Antibody Fv variants against a phosphopantetheine binding protein

The target is a phosphopantetheine binding protein from Eubacteriales.

Target sequence: MQLTDDMILSLIANACGTPRALEEGMDLIESGLMDSLARITLFEGLEDLGVELSPTQLAPDALRSAPAILAAVHAAL

Starting Fv, numbered sequentially along each chain: VH: QVQLVQSGAEVKKPGASVKVSCKAFGYTFTRHVLHWVRQAPGQGLEWVGWIIPNSGKAKYAQKFQGRVTMTRDTSISTAYMELSRLRSDDTAVYYCARLQNHGGYDYFDVWGQGTMVTVSS VL: DIQMTQSPSSVSASVGDRVTIACRASQDIGLDLNWYQQRPGKAPQLLIYAASSLYSGVPSRFSGSGSGTDFTLTINSLQPEDFATYYCQQYPYLGPTFGGGTKLEIK

All structures and binding effects described here are inferred by computation, and none has been measured.

1. Is VH p.Thr30Val/p.Lys59Ala bad news for predicted binding? Yes, very bad news, so the starting design remains the template, the best design so far. VH Thr30 only grazes target Leu37, whereas VH Lys59 forms salt bridges with target Glu44 and Glu47. The variant cannot be placed reliably on the target. Losing a positive charge beside two glutamates is the likelier cause, though the edits are not tested separately.

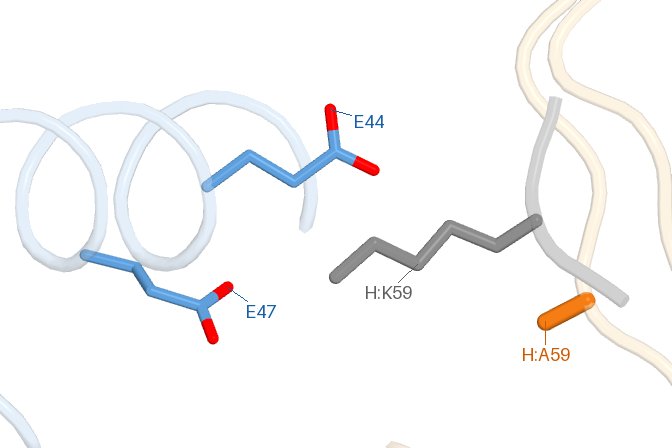
VH p.Lys59Ala beside target Glu44 and Glu47, with the old side chain gray, the new one orange and target residues blue. Here and below, any dashes link polar atoms that lie close in one sampled model; the description keeps to bonds found in a majority of the models.

2. Which tag fits the prediction for VH p.Gln100Gly with VL p.Tyr93Trp: better, worse or tie? Tie, and the template stays. In CDR-H3, VH Gly100 loses the backbone hydrogen bond to target Ser36. In CDR-L3, VL Trp93 still covers target Phe43 and Pro55 while trading Leu58 for Ile40, and VL Leu94 now meets target Pro55. Another large aromatic ring seems acceptable, although gains and losses may be cancelling.

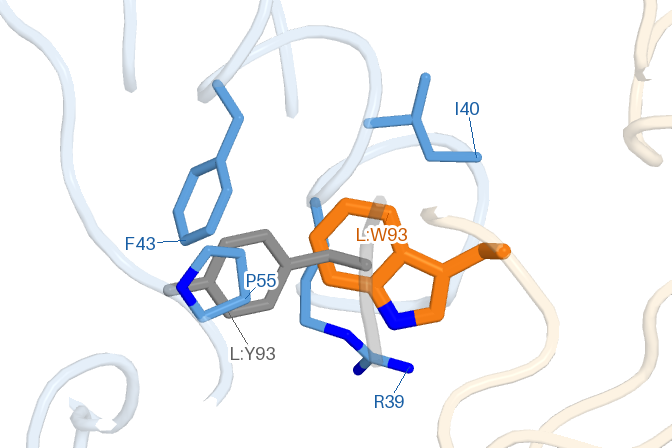
VL p.Tyr93Trp near target Arg39, Ile40, Phe43 and Pro55, with the old binder overlaid on the new pose.

3. Is the effect of VH p.Arg31Met/p.Leu99Gln on predicted affinity positive, negative or null? Negative. In the template, VH Arg31 brushes target Leu37 and VH Leu99 rests against target Ser36. The variant yields no dependable complex, so its contacts are unknown. Polar glutamine may fill the leucine's place poorly, but the lost arginine could also matter.

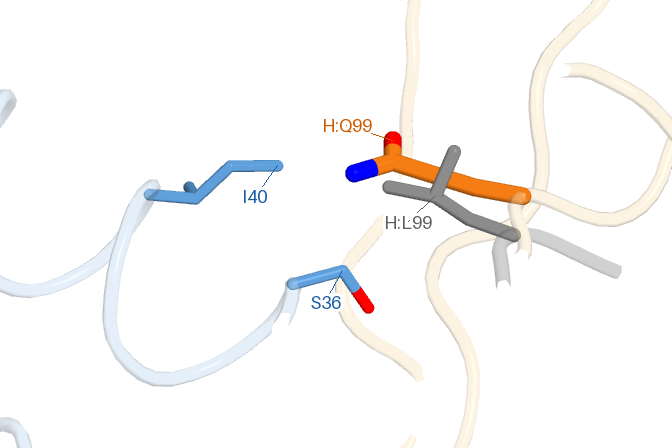
VH p.Leu99Gln beside target Ser36 and Ile40.

4. Does VH p.Ile52His/p.Leu99Phe with VL p.Tyr91Val spell bad news for modelled binding? Yes, very bad news. VH Ile52 lies against target Leu37 and Ile40, VH Leu99 meets target Ser36, and VL Tyr91 skims target Ile40. No trustworthy arrangement emerges after the edits. Histidine may be too polar for that hydrophobic patch, or phenylalanine the wrong shape to replace leucine.

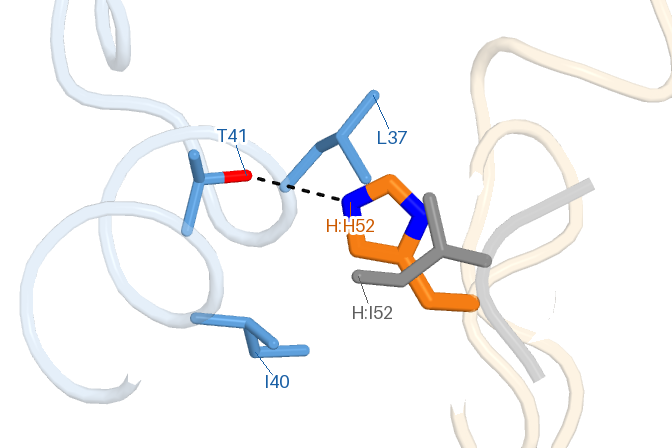
VH p.Ile52His with target Leu37, Ile40 and Thr41.

5. Is VL p.Gln27Tyr/p.Tyr93Ala predicted to be better, worse or a tie? Far worse. VL Gln27 hydrogen-bonds to target Thr56, and VL Tyr93 spreads over target Phe43, Pro55 and Leu58. The variant's position on the target is uncertain. Alanine cannot cover a nonpolar surface as a ring does, which plausibly contributes, as may removing the glutamine's amide.

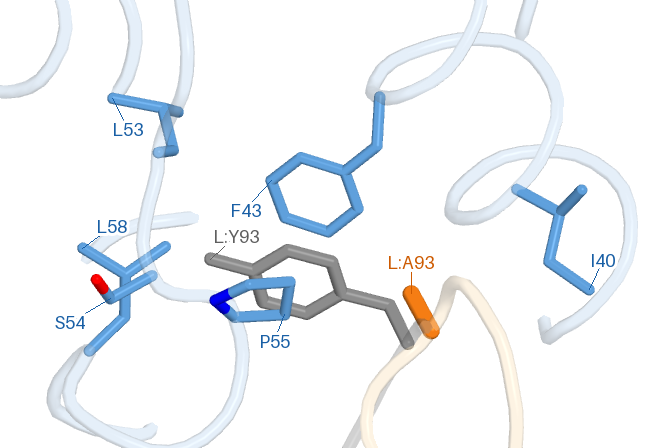
VL p.Tyr93Ala among target Ile40, Phe43, Leu53, Ser54, Pro55 and Leu58.

6. Does VL p.Pro92Asp/p.Leu94Arg have a positive, negative or null effect on computed affinity? Positive, and both edits enter the template. VL Leu94 has no steady partner, but Arg94 forms a salt bridge with target Glu52 and a hydrogen bond with target Ser54. VL Asp92 sits against target Pro55 as the proline does. VL Tyr93 gains contacts with target Glu44 and Glu47, while VH Lys59 and VL Ile2 lose some packing. Arginine's reach to an acidic loop residue probably helps, though its share is not isolated.

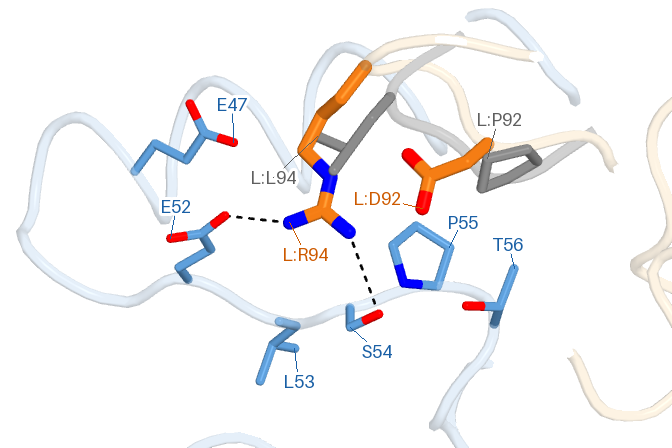
VL p.Pro92Asp/p.Leu94Arg with target Glu47, Glu52, Leu53, Ser54, Pro55 and Thr56.

7. May I ask whether VH p.Asn101Asp/p.Asp106Trp is bad news for predicted binding? Yes, very bad news. VH Asn101 lies against target Asp35 and Ser36, and VH Asp106 pairs with target Arg39. The variant has no reliable placement, but chemistry suggests two problems: a new negative charge beside a target aspartate, and a bulky neutral ring where a salt bridge stood.

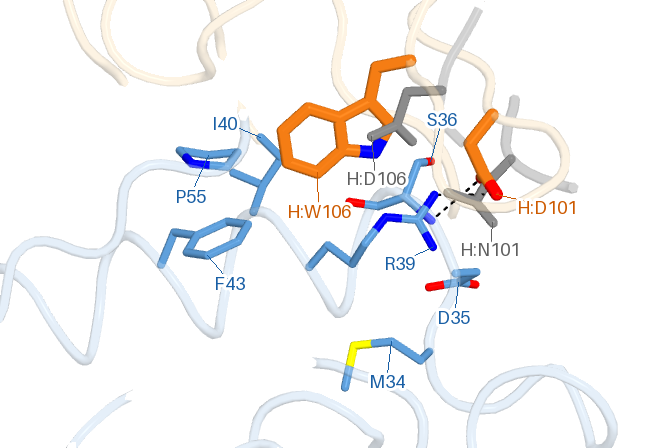
VH p.Asn101Asp/p.Asp106Trp near target residues including Asp35, Ser36 and Arg39.

8. How should VH p.Asn101Tyr with VL p.Tyr93Ile be tagged for expected binding: better, worse or tie? Worse. VH Tyr101 keeps the contacts with target Asp35 and Ser36 and adds Arg39. VL Ile93 holds target Ile40 and Phe43 but gives up Glu44, Pro55 and the hydrogen bond to Glu47. This suggests that hydrophobicity without the ring's reach is insufficient, though the VH edit may share the blame.

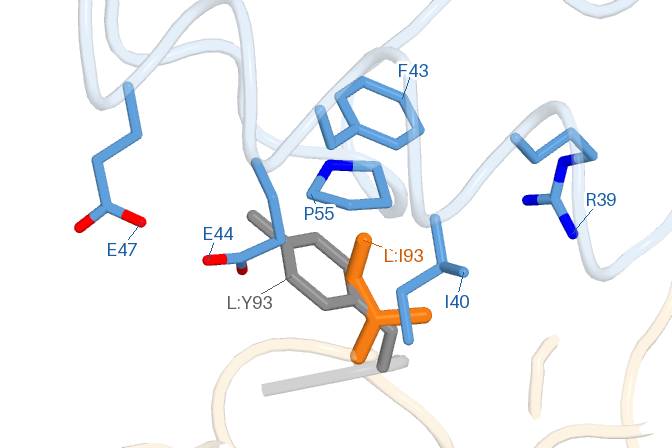
VL p.Tyr93Ile among target Arg39, Ile40, Phe43, Glu44, Glu47 and Pro55.

9. Is the modelled effect of VH p.Gly104Asp with VL p.Asp28Tyr on affinity positive, negative or null? Strongly positive, and both edits are carried forward. The edited residues' own contacts do not explain it. VH Asp104 loses glycine's backbone hydrogen bond to target Arg39 and only grazes that residue and Ile29. VL Tyr28 loses a backbone bond to target Gln57 and just brushes Thr56. The benefit may be indirect, since VH Asn101 now bonds to the backbone of target Ser36, and the VH Gly103 backbone to target Arg39.

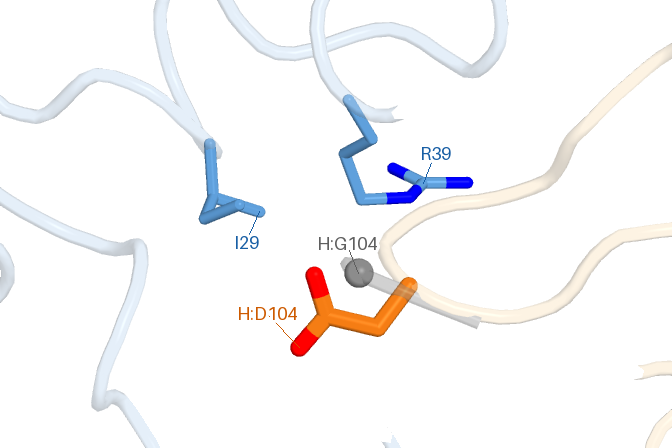
VH p.Gly104Asp beside target Ile29 and Arg39.

10. Is VH p.Asn101His/p.Asp106Gly bad news for computed binding? Yes, very bad news. VH His101 still hydrogen-bonds to target Ser36 but shifts its packing from Asp35 to Arg39. VH Gly106 has no side chain to keep the salt bridge with target Arg39. VH Asp104 takes over that pairing, but also comes close to the like charge of target Asp61, so it may be a poor substitute.

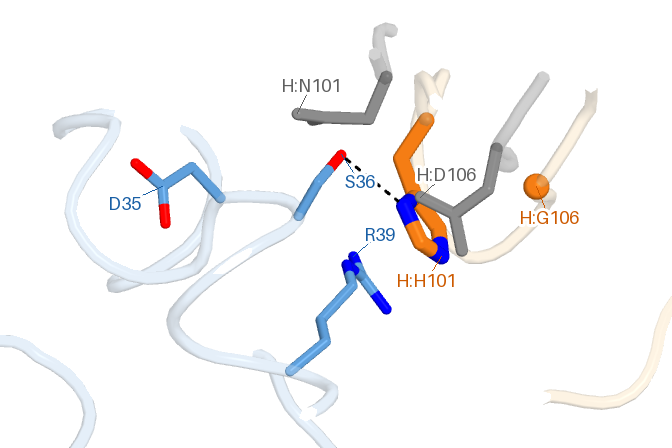
VH p.Asn101His/p.Asp106Gly with target Asp35, Ser36 and Arg39.

11. Better, worse or tie: what is predicted for VH p.Lys57Arg/p.Asn101Ser with VL p.Tyr93Trp? Far worse. VH Arg57 preserves the salt bridges to target Glu44 and Asp48, and VL Trp93 covers the same residues as tyrosine. The visible loss is at VH Ser101, which hardly reaches target Asp35 and Ser36 and lacks asparagine's bond to the Ser36 backbone. That makes the shorter side chain the leading suspect, without clearing the other edits.

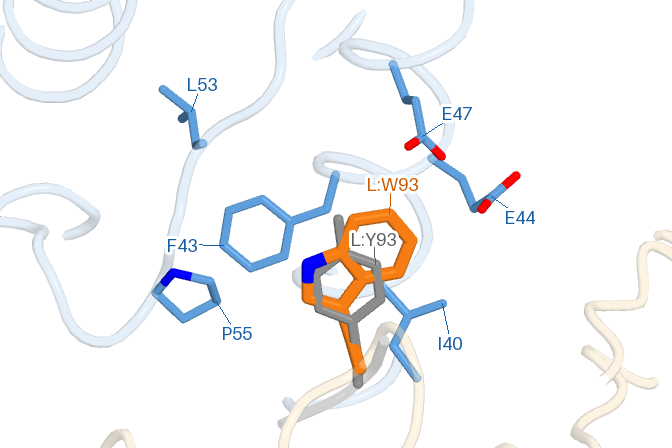
VL p.Tyr93Trp among target Ile40, Phe43, Glu44, Glu47, Leu53 and Pro55.

12. Should we expect a positive, negative or null effect on affinity from VH p.Leu99Asp with VL p.Tyr91His? Negative. VH Leu99 rests on target Ser36, whereas Asp99 only skims Ser36 and Ile40. VL His91 exchanges a faint contact with target Ile40 for one with Thr56. Replacing nonpolar packing with an unpartnered charge is a plausible cost.

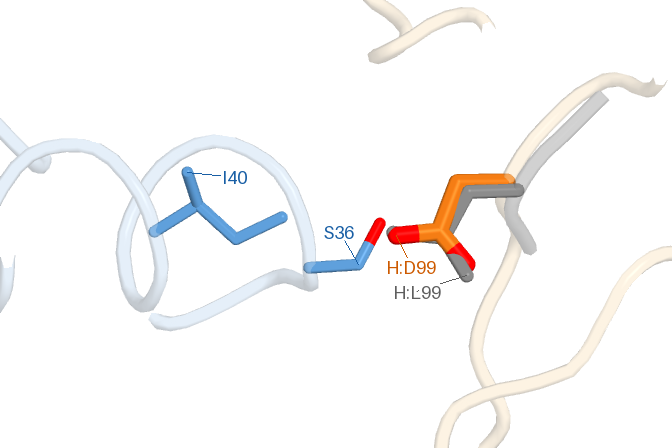
VH p.Leu99Asp beside target Ser36 and Ile40.

13. Would VH p.Trp50Thr with VL p.Tyr91Asn be bad news for predicted binding? Yes, very bad news. VH Trp50, in CDR-H2, spans target Ile40 and Glu44, a helical turn apart, and threonine holds neither. VL Asn91 makes only a glancing contact, with target Thr56 instead of Ile40. VL Tyr93 also leaves target Ile40 and Glu44 for Glu52, so the broad indole may help seat both chains on this helix.

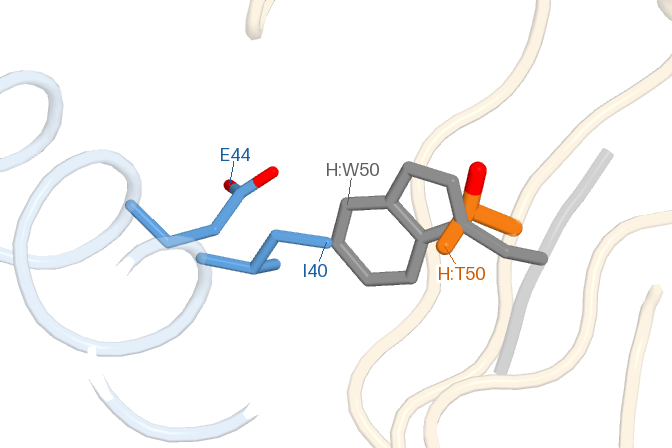
VH p.Trp50Thr beside target Ile40 and Glu44.

14. Which tag suits the modelled binding of VH p.Gly103Tyr with VL p.Tyr91Met: better, worse or tie? Worse. VH Tyr103 keeps the backbone hydrogen bond to target Arg39, but its ring adds no packing. VL Met91 loses the tyrosine's slight touch on target Ile40. Around target Asp35, Ser36 and Leu37, hydrogen bonds are gained and packing is lost, leaving no clear explanation in the contacts.

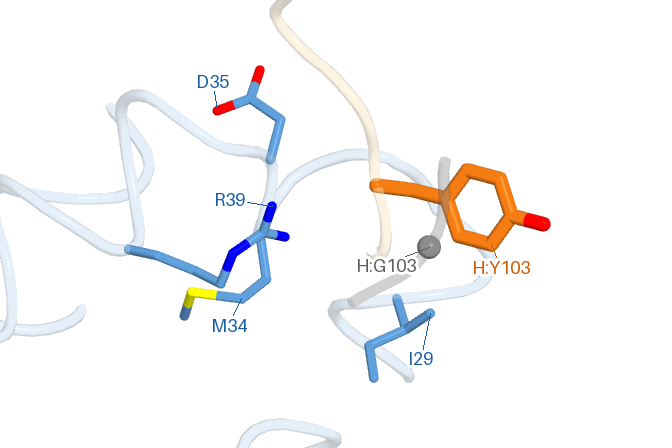
VH p.Gly103Tyr near target Ile29, Met34, Asp35 and Arg39.

15. Is the effect of VH p.Asp106Ser with VL p.Tyr93Phe on predicted affinity positive, negative or null? Strongly negative. VL Phe93 retains the tyrosine's packing partners, while VH Ser106 loses the salt bridge to target Arg39. VH Asp104 again steps in, close to target Asp61. VH Ile52 also slips off target Ile40, and VL Arg94 loses its bond to target Ser54. The missing VH Asp106 carboxylate is the likeliest cause.

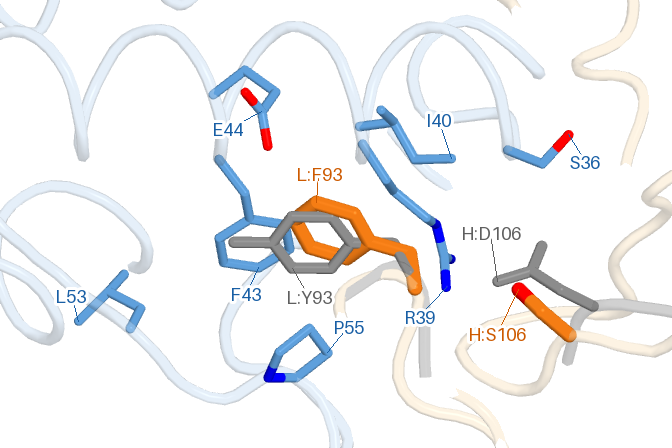
VH p.Asp106Ser and VL p.Tyr93Phe near target residues including Ser36, Arg39, Ile40, Phe43 and Pro55.

16. Does VH p.Gln100Ala/p.Gly103Pro/p.Asp104Leu mean bad news for modelled binding? No, it is good news, and all three edits join the template. VH Leu104 settles against target Ile29, which aspartate only grazes. VH Ala100 turns a faint contact with target Ser36 into a backbone hydrogen bond, and VH Pro103 keeps the backbone bond to target Arg39. VH Asn101 and His102 gain hydrogen bonds along target Asp35 to Leu37, although some packing on Ser36 and Leu37 goes. A hydrophobic match and a stiffer loop may both contribute.

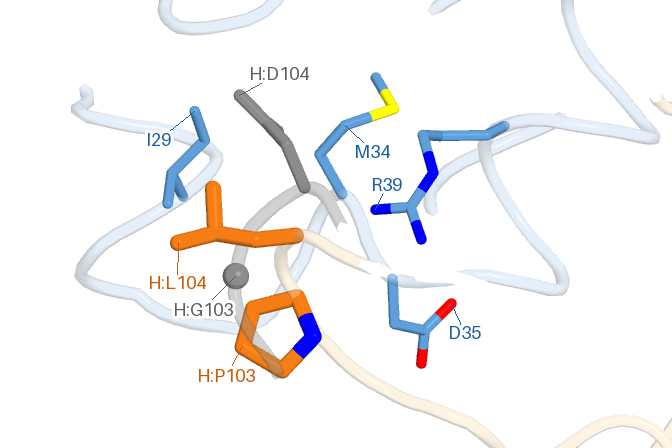
VH p.Gly103Pro/p.Asp104Leu near target Ile29, Met34, Asp35 and Arg39.

17. Is the prediction for VH p.His102Tyr/p.Pro103Tyr better, worse or a tie? Worse. VH Tyr102 keeps the backbone bonds to target Ser36 and Arg39, and VH Tyr103 keeps its own to Arg39. However, VH Tyr103 takes the place of VH Leu104 against target Ile29, and VH Tyr105 loses its backbone bonds to target Ser36 and Arg39. The added bulk may disturb the fit of the loop.

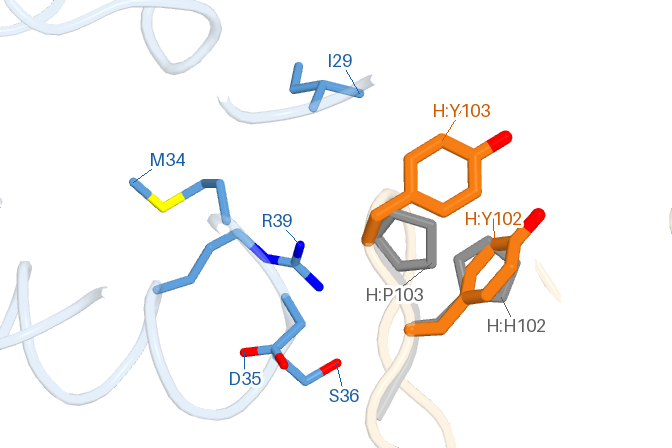
VH p.His102Tyr/p.Pro103Tyr near target Ile29, Met34, Asp35, Ser36 and Arg39.

Which design comes out best overall? Variant 16, which carries VH p.Gln100Ala/p.Gly103Pro/p.Gly104Leu and VL p.Asp28Tyr/p.Pro92Asp/p.Leu94Arg relative to the start. It is predicted to bind far better than the starting design, and its interface is modelled with confidence.

Its sequence: VH: QVQLVQSGAEVKKPGASVKVSCKAFGYTFTRHVLHWVRQAPGQGLEWVGWIIPNSGKAKYAQKFQGRVTMTRDTSISTAYMELSRLRSDDTAVYYCARLANHPLYDYFDVWGQGTMVTVSS VL: DIQMTQSPSSVSASVGDRVTIACRASQYIGLDLNWYQQRPGKAPQLLIYAASSLYSGVPSRFSGSGSGTDFTLTINSLQPEDFATYYCQQYDYRGPTFGGGTKLEIK

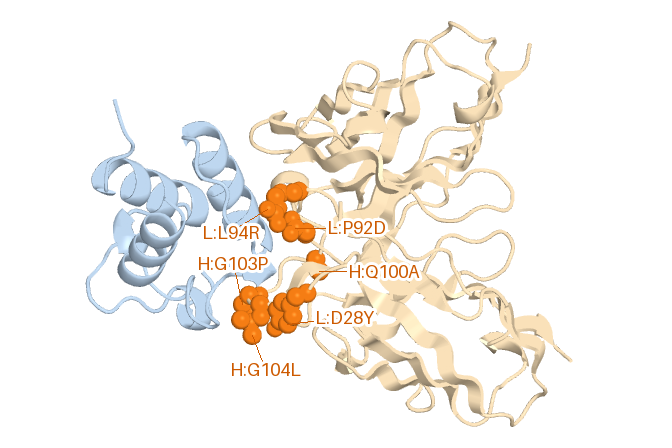
The whole final complex, with the target pale blue, the binder pale orange and side chains that differ from the start as orange spheres.

What does this target want from a binder? Because every variant combines edits, each preference is an inference. The predictions favor complementary charges: VH Asp106 for target Arg39, VH Lys57 and Lys59 for target Glu44, Glu47 and Asp48, and VL Arg94 for target Glu52. They favor broad aromatic rings at VH 50 and VL 93, which between them cover target Ile40, Phe43, Glu44 and Pro55, with aliphatic VH Val33 and Ile52 also against target Ile40. In CDR-H3 they favor VH Leu99 against target Ser36, VH Asn101 beside target Asp35, VH Leu104 against target Ile29, and a backbone placed to hydrogen-bond with target Ser36 and Arg39.

The predictions disfavor variants that remove the charge at VH 59 or 106, lose the ring at VH 50 or VL 93, replace VH Leu99 or Asn101, or put tyrosine at VH 103. Replacing VL Tyr91 also calls for caution, since every variant that does so fares worse despite its faint contact.